How do you cover a patch of alanine, valine, leucine and tryptophan when glutamates, aspartates and basic side chains sit right beside it? That is the problem on this helical face of bacteriohemerythrin from Variovorax: a binder has to bury nonpolar surface while accommodating the charges around it. The structures here are computed, and so is the direction of each binding change, with nothing confirmed by measurement.

Target sequence: MGSATSTSAAFAWTDDLRLGWAPMDAIHEEFVELVRSLLSALPEEISEKLQAIRTHTEQHFAEEERWMDESGFPARSCHAEEHAAVLASMAGVTRKVAAGHVEAARDLARALIDWFPSHAGYLDSALAQWLCKQHLGGQPVVLRRSIAAPSQLTPETLGIQAC

Starting design, a 91-residue minibinder: SELEKVIKKAKKNVKDEDDIDEAFDEIEEYFKKNYDVDKKELEKYKKKYKKRFRKKLKKAKKSGDPKDEEEAYSNLRMFAYVVYFLDVFTN

Folding the sequences together gives this model.
């Protein structure tokens, strides 16, 4: 059974995942790379790589939820509940790996590959557009980074710019 | 993904409150068929998100606001992904 022609090893950062809010795009690119790394991990690497993506994801979701709270984003609850479920799954898989069931980590990586494009496209895209409208006064497009316009918004915008 | 197809079909089939039960049952059946899920936990999440769906749909009908309608329908997606990540990977 030859199923290697269209594998999850093709999960990679592409322009299709770019949402146009630079701090979020940066965090998402790191997330994609960590998922790829976990999927291809040797058995002895799994525990360390699982911890790395778990730590990143905790920070990643905390940042997005902070952006939602500070900007008054109206669709917070469904966004945050998916975040909480993903984090809980990482905790559960960590326990399974500690118990010797290292293949649970690869199953989680495959689930994240299935989940992330939909999450980003439906939920994070709406947040990115909301943030760009409030901070940059326009649509989230890549070329807006080259404008380098002075921020007329909050200190959070200046901090994001440093990212 | 196959789960996204099930969610899309379930959303399309909801026309009124009587259809809500069938939509959540369709997602529940997907998990029972494809995964070894804890039936008690599955029923708990189905009940939670179905109740929230009904509440939000009543609000959307009153307001006529498309954002309220989208919030109501998001409960199908949330049921599906909460079960996916919590039941499949933690049990």
């Amino acid at each position: 059974m030859g199923s290697a022609t269209s594998t999850s090893a093709a999960f990679a950062w592409t322009d299709d995942l770019r949402l146009g809010w630079a701090p979020m795009d940066a965090i998402h690119e790191e997330f994609v790379e960590l998922v790829r790394s976990l999927l291809s991990a040797l058995p002895e690497e799994i525990s360390e790589k699982l911890q790395a993506i778990r730590t990143h994801t905790e920070q990643h979701f905390a940042e997005e939820e902070r952006w939602m709270d500070e900007s008054g984003f109206p669709a917070r609850s469904c966004h945050a509940e998916e975040h909480a479920a993903v984090l809980a799954s990482m905790a559960g898989v960590t326990r399974k790996v500690a118990a010797g069931h290292v293949e649970a980590a690869r199953d989680l990586a495959r689930a994240l590959i299935d989940w992330f494009p939909s999450h980003a496209g439906y939920l994070d895209s709406a947040l990115a557009q909301w943030l760009c409208k409030q901070h940059l006064g326009g649509q989230p497009v890549v070329l807006r980074r080259s404008i380098a316009a002075p921020s007329q918004l909050t200190p959070e915008t200046l901090g994001i710019q440093a990212c | 993904s196959e789960l996204e197809k099930v969610i899309k079909k379930a959303k399309k089939n909801v026309k009124d409150e009587d259809d809500i039960d069938e939509a959540f049952d369709e997602i529940e059946e997907y998990f029972k068929k494809n995964y070894d899920v804890d039936k008690k936990e599955l029923e708990k999440y189905k009940k939670k998100y179905k109740k929230r769906f009904r509440k939000k749909l009543k609000k959307a009908k009153k307001s006529g606001d498309p954002k309220d309608e989208e919030e109501a329908y998001s409960n199908l997606r949330m049921f599906a992904y909460v079960v996916y990540f919590l039941d499949v990977f933690t049990n």

In the starting model, the binder's helix 4 lays Y81, Y84, F85, L86 and F89 against the target, while Y49 and R52 on helix 3 reach the target's E81. Mutations are always in the binder, and each step is compared with the parent, meaning the best design so far.

The first step is F89P, predicted to be about on par with the parent. The phenylalanine lies across the target's S89, V93, D107, L108 and A111, whereas proline reaches only D107 and L108. Meanwhile the binder's Y84 gains a hydrogen bond to the target's D114, and the backbone of its F85 gains one to the target's S89, which may offset the lost packing. Proline may also be tolerable this close to the end of a helix. The parent stays.

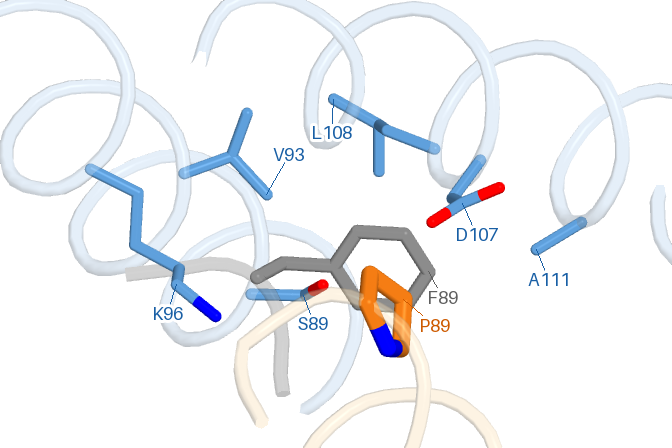
F89P near the target's V93, D107 and L108, with the old side chain gray, the new one orange and target residues blue. Only one of the repeated predictions is pictured each time, with dashes for its possible hydrogen bonds; the discussion ignores those that don't recur across predictions.

According to the prediction, L86Y binds the target far worse than the parent. The leucine rests on the target's A85, and with tyrosine there is no reliable pose to inspect. An alanine on a helix offers only a small, shallow surface, so a long, rigid ring may have nowhere to go. Leucine is kept.

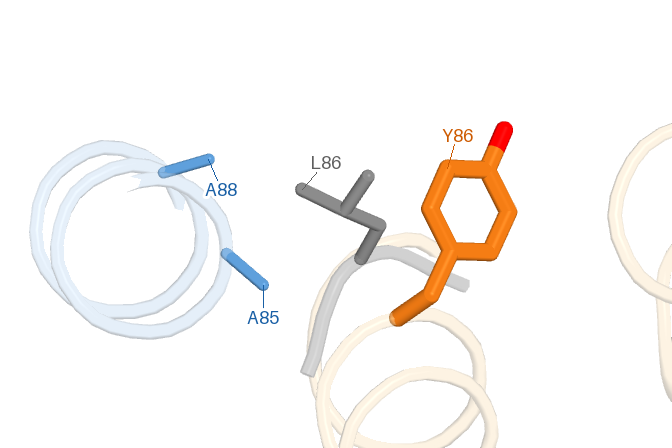
L86Y beside the target's A85 and A88.

Relative to the parent, L86E is predicted to strongly disfavor complex formation. Again the model cannot place the binder with confidence. Glutamate is close to leucine in size, but the methyl group of the target's A85 offers a charge nothing in return for shedding water. Taken with tyrosine, this suggests that both shape and nonpolar character matter here, and L86 remains.

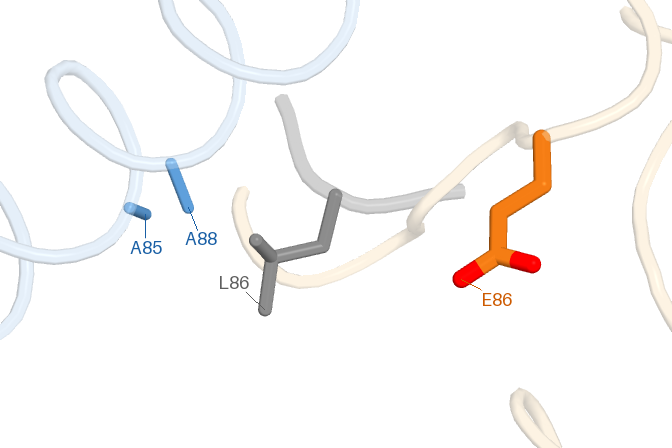
L86E, overlaid on the parent's pose, beside the target's A85 and A88.

Next is D16S+Y81Q, for which predicted binding improves. Binder position 16 is in a loop and makes no lasting target contact with either side chain. At 81, glutamine keeps the tyrosine's packing on the target's W115 and adds a hydrogen bond to the backbone of its D114. The binder's Y49 and V82 also pick up the target's E82. A slim, neutral amide plausibly suits this border between aromatic and acidic surface, though the two mutations are not tested apart. Both go into the new parent.

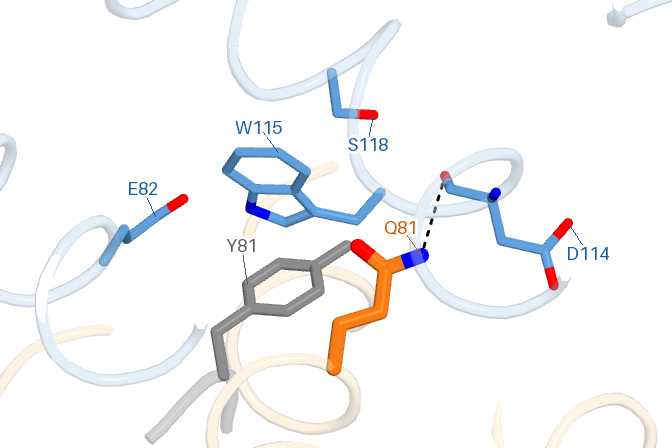
Y81Q among the target's E82, D114, W115 and S118.

In the model, T90A seems to bind more strongly than the parent. Threonine and alanine both sit against the target's A88 and make a backbone hydrogen bond to its R95. The differences lie elsewhere: the binder's R52 meets the target's C78, its K59 bonds to the backbone of the target's G159, and its M78 trades the target's S118 for E82. Alanine is smaller and more comfortable in a helix, so it may let the binder settle closer. T90A is carried forward.

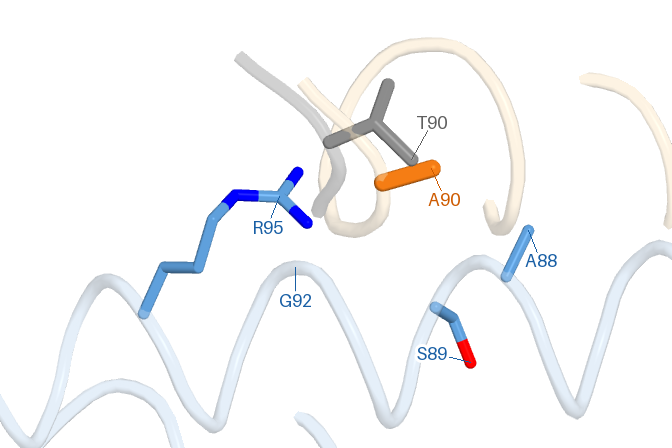
T90A near the target's A88, S89, G92 and R95.

With F89E+N91E, the binder is predicted to be far looser than the parent. Before the change, F89 covers the patch around the target's V93 and L108, and both F89 and N91 make backbone hydrogen bonds to the target's K96. Afterward, no dependable pose emerges. A carboxylate on nonpolar surface next to the target's D107 is a reasonable suspect, but N91E could contribute too. Neither is kept.

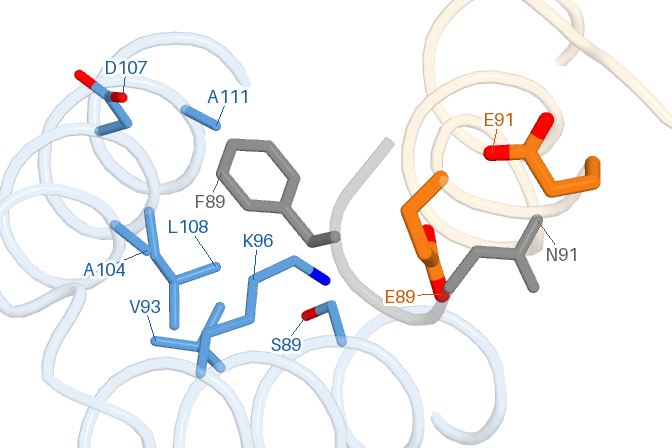
F89E+N91E, overlaid on the parent's pose, near the target's V93, K96, D107 and L108.

The prediction has M78Y+F89I binding worse than the parent. Tyrosine at 78 keeps the target's L123 but swaps its E82 for C78. Isoleucine at 89 keeps most of the phenylalanine's contacts, missing the target's V93. Although the binder's R77 gains a salt bridge to the target's E82, helix 3 loses its hydrogen bonds to the target's G159 and A162. Either mutation could be shifting the fit, and the pair is dropped.

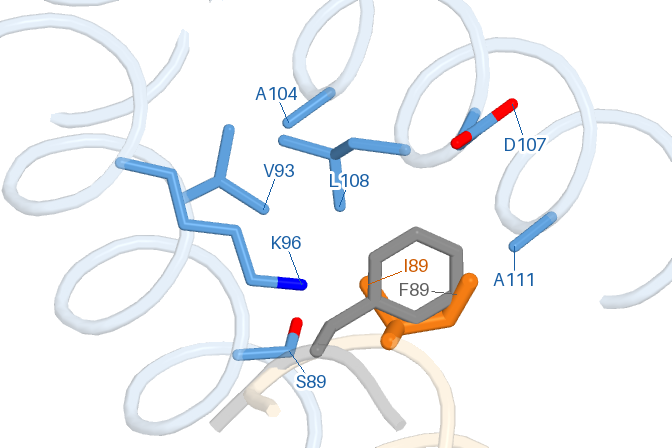
F89I against the target's S89, V93, D107, L108 and A111.

Compared with the parent, E70F is expected to disfavor complex formation. Glutamate and phenylalanine both touch the target's Y122, and pairing two aromatic rings sounds attractive, but the pose moves. The binder's S74 and R77 find new contacts, while its K48, R52 and K55 lose theirs with the target's E81, C78 and A162, respectively. The ring may be accommodated at the expense of helix 3, so E70 stays.

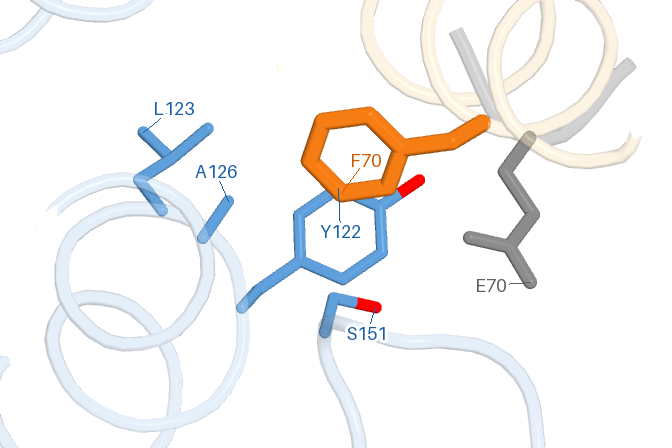
E70F near the target's Y122 and L123, with the parent overlaid on the new pose.

Binding-wise, F85M is predicted to be essentially unchanged. The phenylalanine sits at the center of the nonpolar patch, touching the target's A85, V86, S89, L108, A111, L112 and W115. Methionine retains V86, A111 and W115 and makes a backbone hydrogen bond to S89. A flexible hydrophobic chain apparently fills enough of the space to stand in for the ring. With no gain, the parent keeps F85.

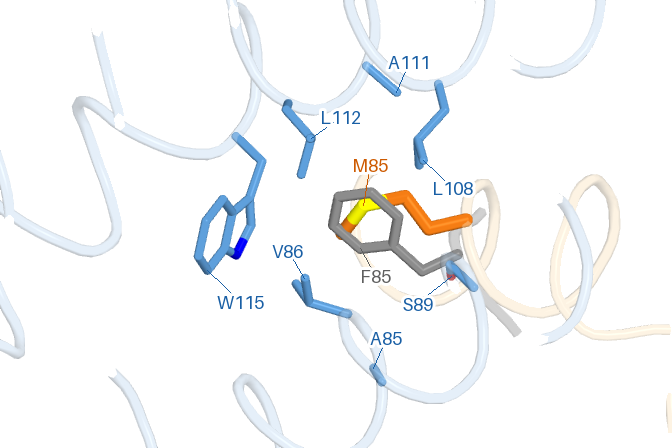
F85M among the target's V86, L108, A111, L112 and W115.

It seems from the model that K55E+K59G binds less strongly than the parent. Both lysines reach a loop near the target's C-terminus: K55 bonds to the backbone of A162, and K59 bonds to the backbone of G159 while lying against Q161. Neither replacement holds a contact. Lysine can donate hydrogen bonds to backbone carbonyls, which a carboxylate cannot, and glycine has no reach and may also weaken helix 3. Both lysines are retained.

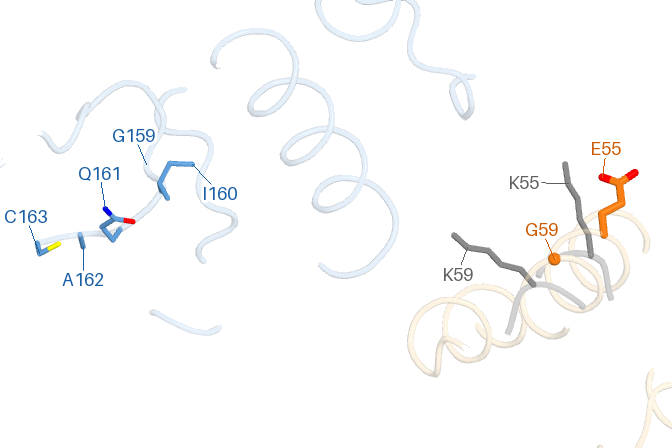
K55E+K59G beside the target's G159, Q161 and A162.

For K56M+Y84G, the computed result is a far looser binder than the parent. K56 only grazes the target's Q161 and A162, and methionine does settle against Q161. Glycine at 84, however, gives up the tyrosine's contact with the target's A111 and puts a poor helix former inside the main binding helix. That looks like the likelier cause, although this step cannot separate the two. The parent is unchanged.

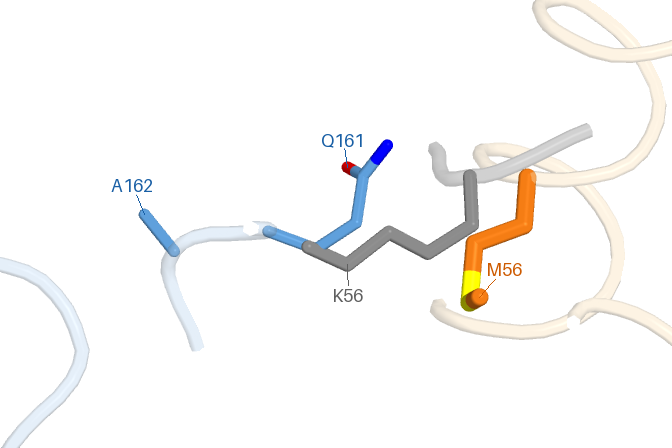
K56M next to the target's Q161 and A162.

According to the prediction, F53M+R77T binds far worse than the parent. Binder position 53 has no persistent target contact before or after, and R77 merely brushes the target's D114 and S118, which threonine does not reach. These contacts do not explain so large a drop. The binder's own packing may suffer, or it may miss a positive charge near an acidic surface. Both mutations are discarded.

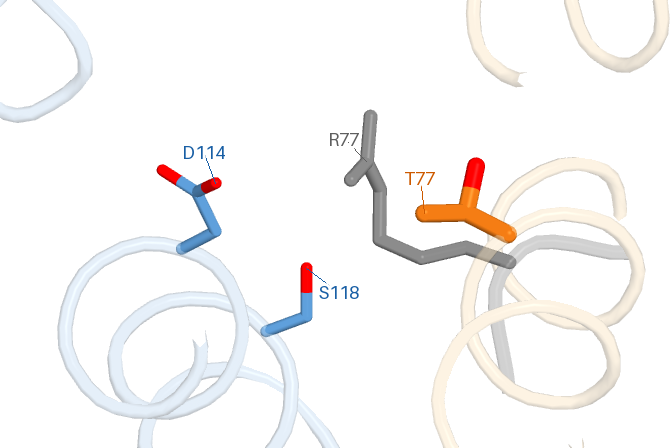
R77T near the target's D114 and S118.

Relative to the parent, Q81K is modelled as strongly disfavoring the complex. Lysine forms a salt bridge with the target's D114, but gives up the glutamine's hydrogen bond to that residue's backbone and its packing on the target's W115. The binder's M78 also leaves the target's E82. Since tyrosine and glutamine both touch W115, I infer that this contact is worth more than an ion pair, which must compete with water. Q81 stays.

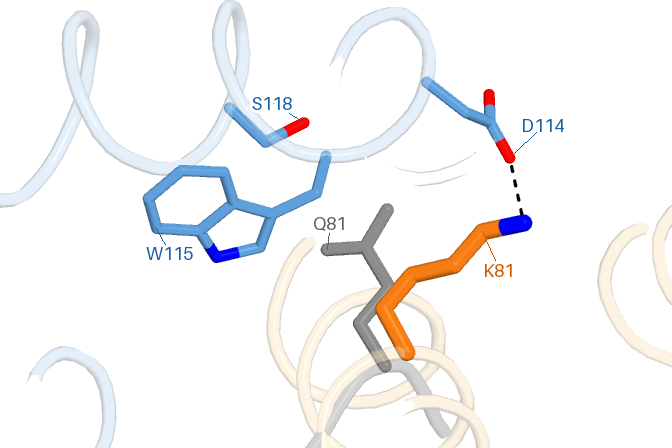
Q81K among the target's D114, W115 and S118.

Predicted binding for A90L is severely impaired. Leucine still touches the target's A88, but the backbone hydrogen bond to the target's R95 disappears. With alanine ahead of threonine and leucine far behind alanine, the simplest reading is that bulk here keeps the end of the helix from approaching the target. Alanine is kept.

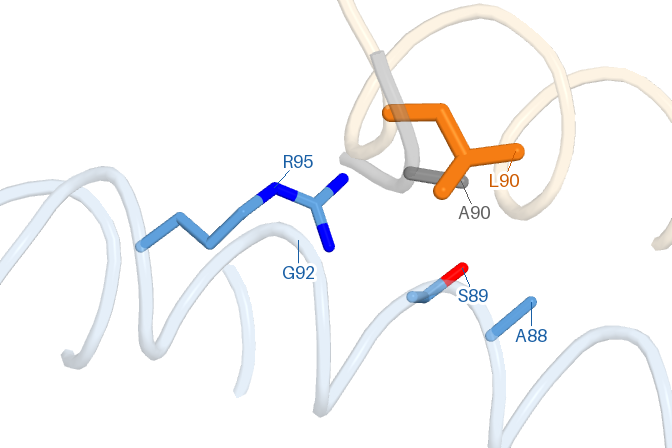
A90L near the target's A88, S89, G92 and R95.

E4L appears, in the model, to bind much more strongly than the parent. The glutamate on helix 1 sits against the target's D114, placing two negative charges together. Leucine keeps the contact and presumably relieves the repulsion. Contacts along the target's C-terminal loop also rearrange: the binder's K56 takes over the A162 backbone from K55 and touches C163, and the binder's D68 bonds to Q161. These changes come with the loss of some helix 3 packing on the target's C78 and E81. This variant becomes the parent.

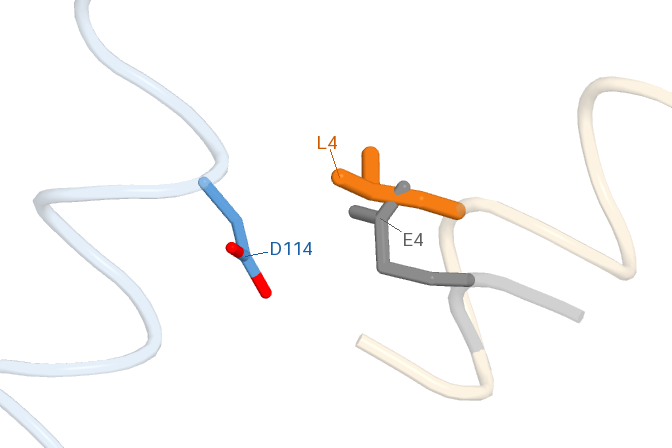
E4L beside the target's D114.

With Y84F+F89S, the prediction is a much looser binder than the parent. Phenylalanine at 84 still touches the target's A111. Serine at 89 leaves the patch around the target's V93 and L108 for its A88 and R95, and the whole pose shifts, costing the binder's Y49 and R52 their bonds to the target's E81. Proline and isoleucine both stay on L108, so a small polar residue may fail to anchor this end, though the missing hydroxyl at 84 could matter too. Neither mutation is adopted.

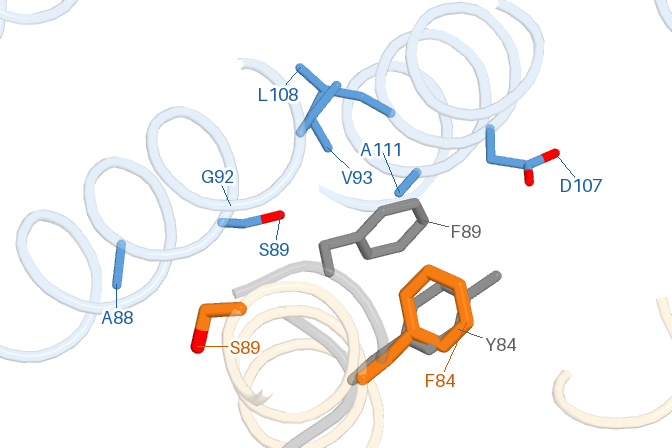
Y84F+F89S near the target's A88, V93, L108 and A111.

The model has F85A+L86F binding far worse than the parent. The parent's F85 fills the central patch and its L86 rests on the target's A85, while the variant yields no trustworthy pose. Alanine probably leaves a gap that methionine can fill, and phenylalanine may crowd position 86 as tyrosine seems to. Either could be enough, and the parent stands.

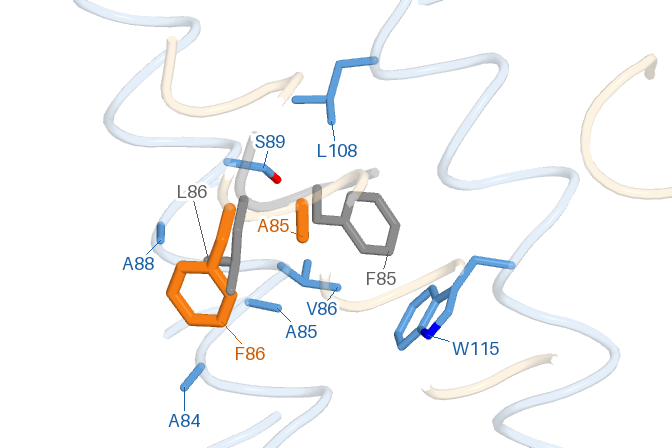
F85A+L86F, overlaid on the parent's pose, near the target's A85, V86, L108 and W115.

The best design overall is therefore E4L+D16S+Y81Q+T90A, which has a confidently modelled interface and is predicted to bind far better than the starting design.

Final sequence: SELLKVIKKAKKNVKSEDDIDEAFDEIEEYFKKNYDVDKKELEKYKKKYKKRFRKKLKKAKKSGDPKDEEEAYSNLRMFAQVVYFLDVFAN

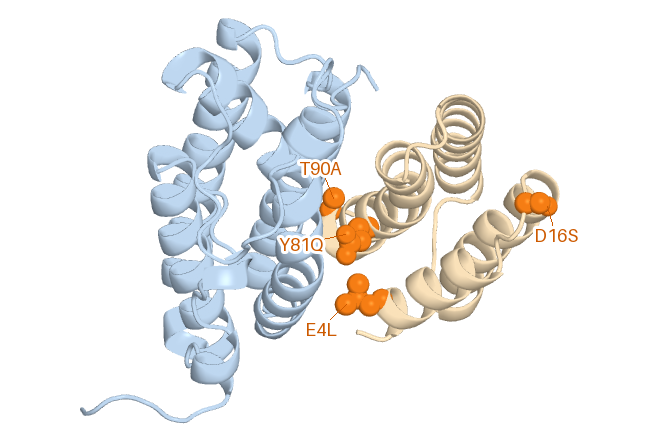
The whole final complex, with the target pale blue, the binder pale orange and side chains that differ from the start shown as orange spheres.

For this target, the predictions favor a nonpolar core carried by the binder's helix 4. Position 85 wants a large hydrophobic side chain, phenylalanine or methionine, against the target's V86, A111 and W115. Position 86 does best with leucine on the target's A85, and 89 with a nonpolar residue that reaches the target's L108. Keep Y84 over the target's A111, a neutral residue such as glutamine at 81 against its W115, and a small one at 90 so the backbone can reach its R95.

Around that core, the predictions favor an uncharged side chain such as leucine at binder position 4, facing the target's D114. The binder's K48, Y49 and R52 pair with the target's E81, its R77 with E82, and its K56 and K59 with the loop around Q161. Avoid an acid at 4, an aromatic or acid at 86, bulk at 90, lysine at 81 and phenylalanine at 70. On the weaker evidence of paired mutations, also avoid polar residues at 89, glycine at 84, and removing R77 or the helix 3 lysines.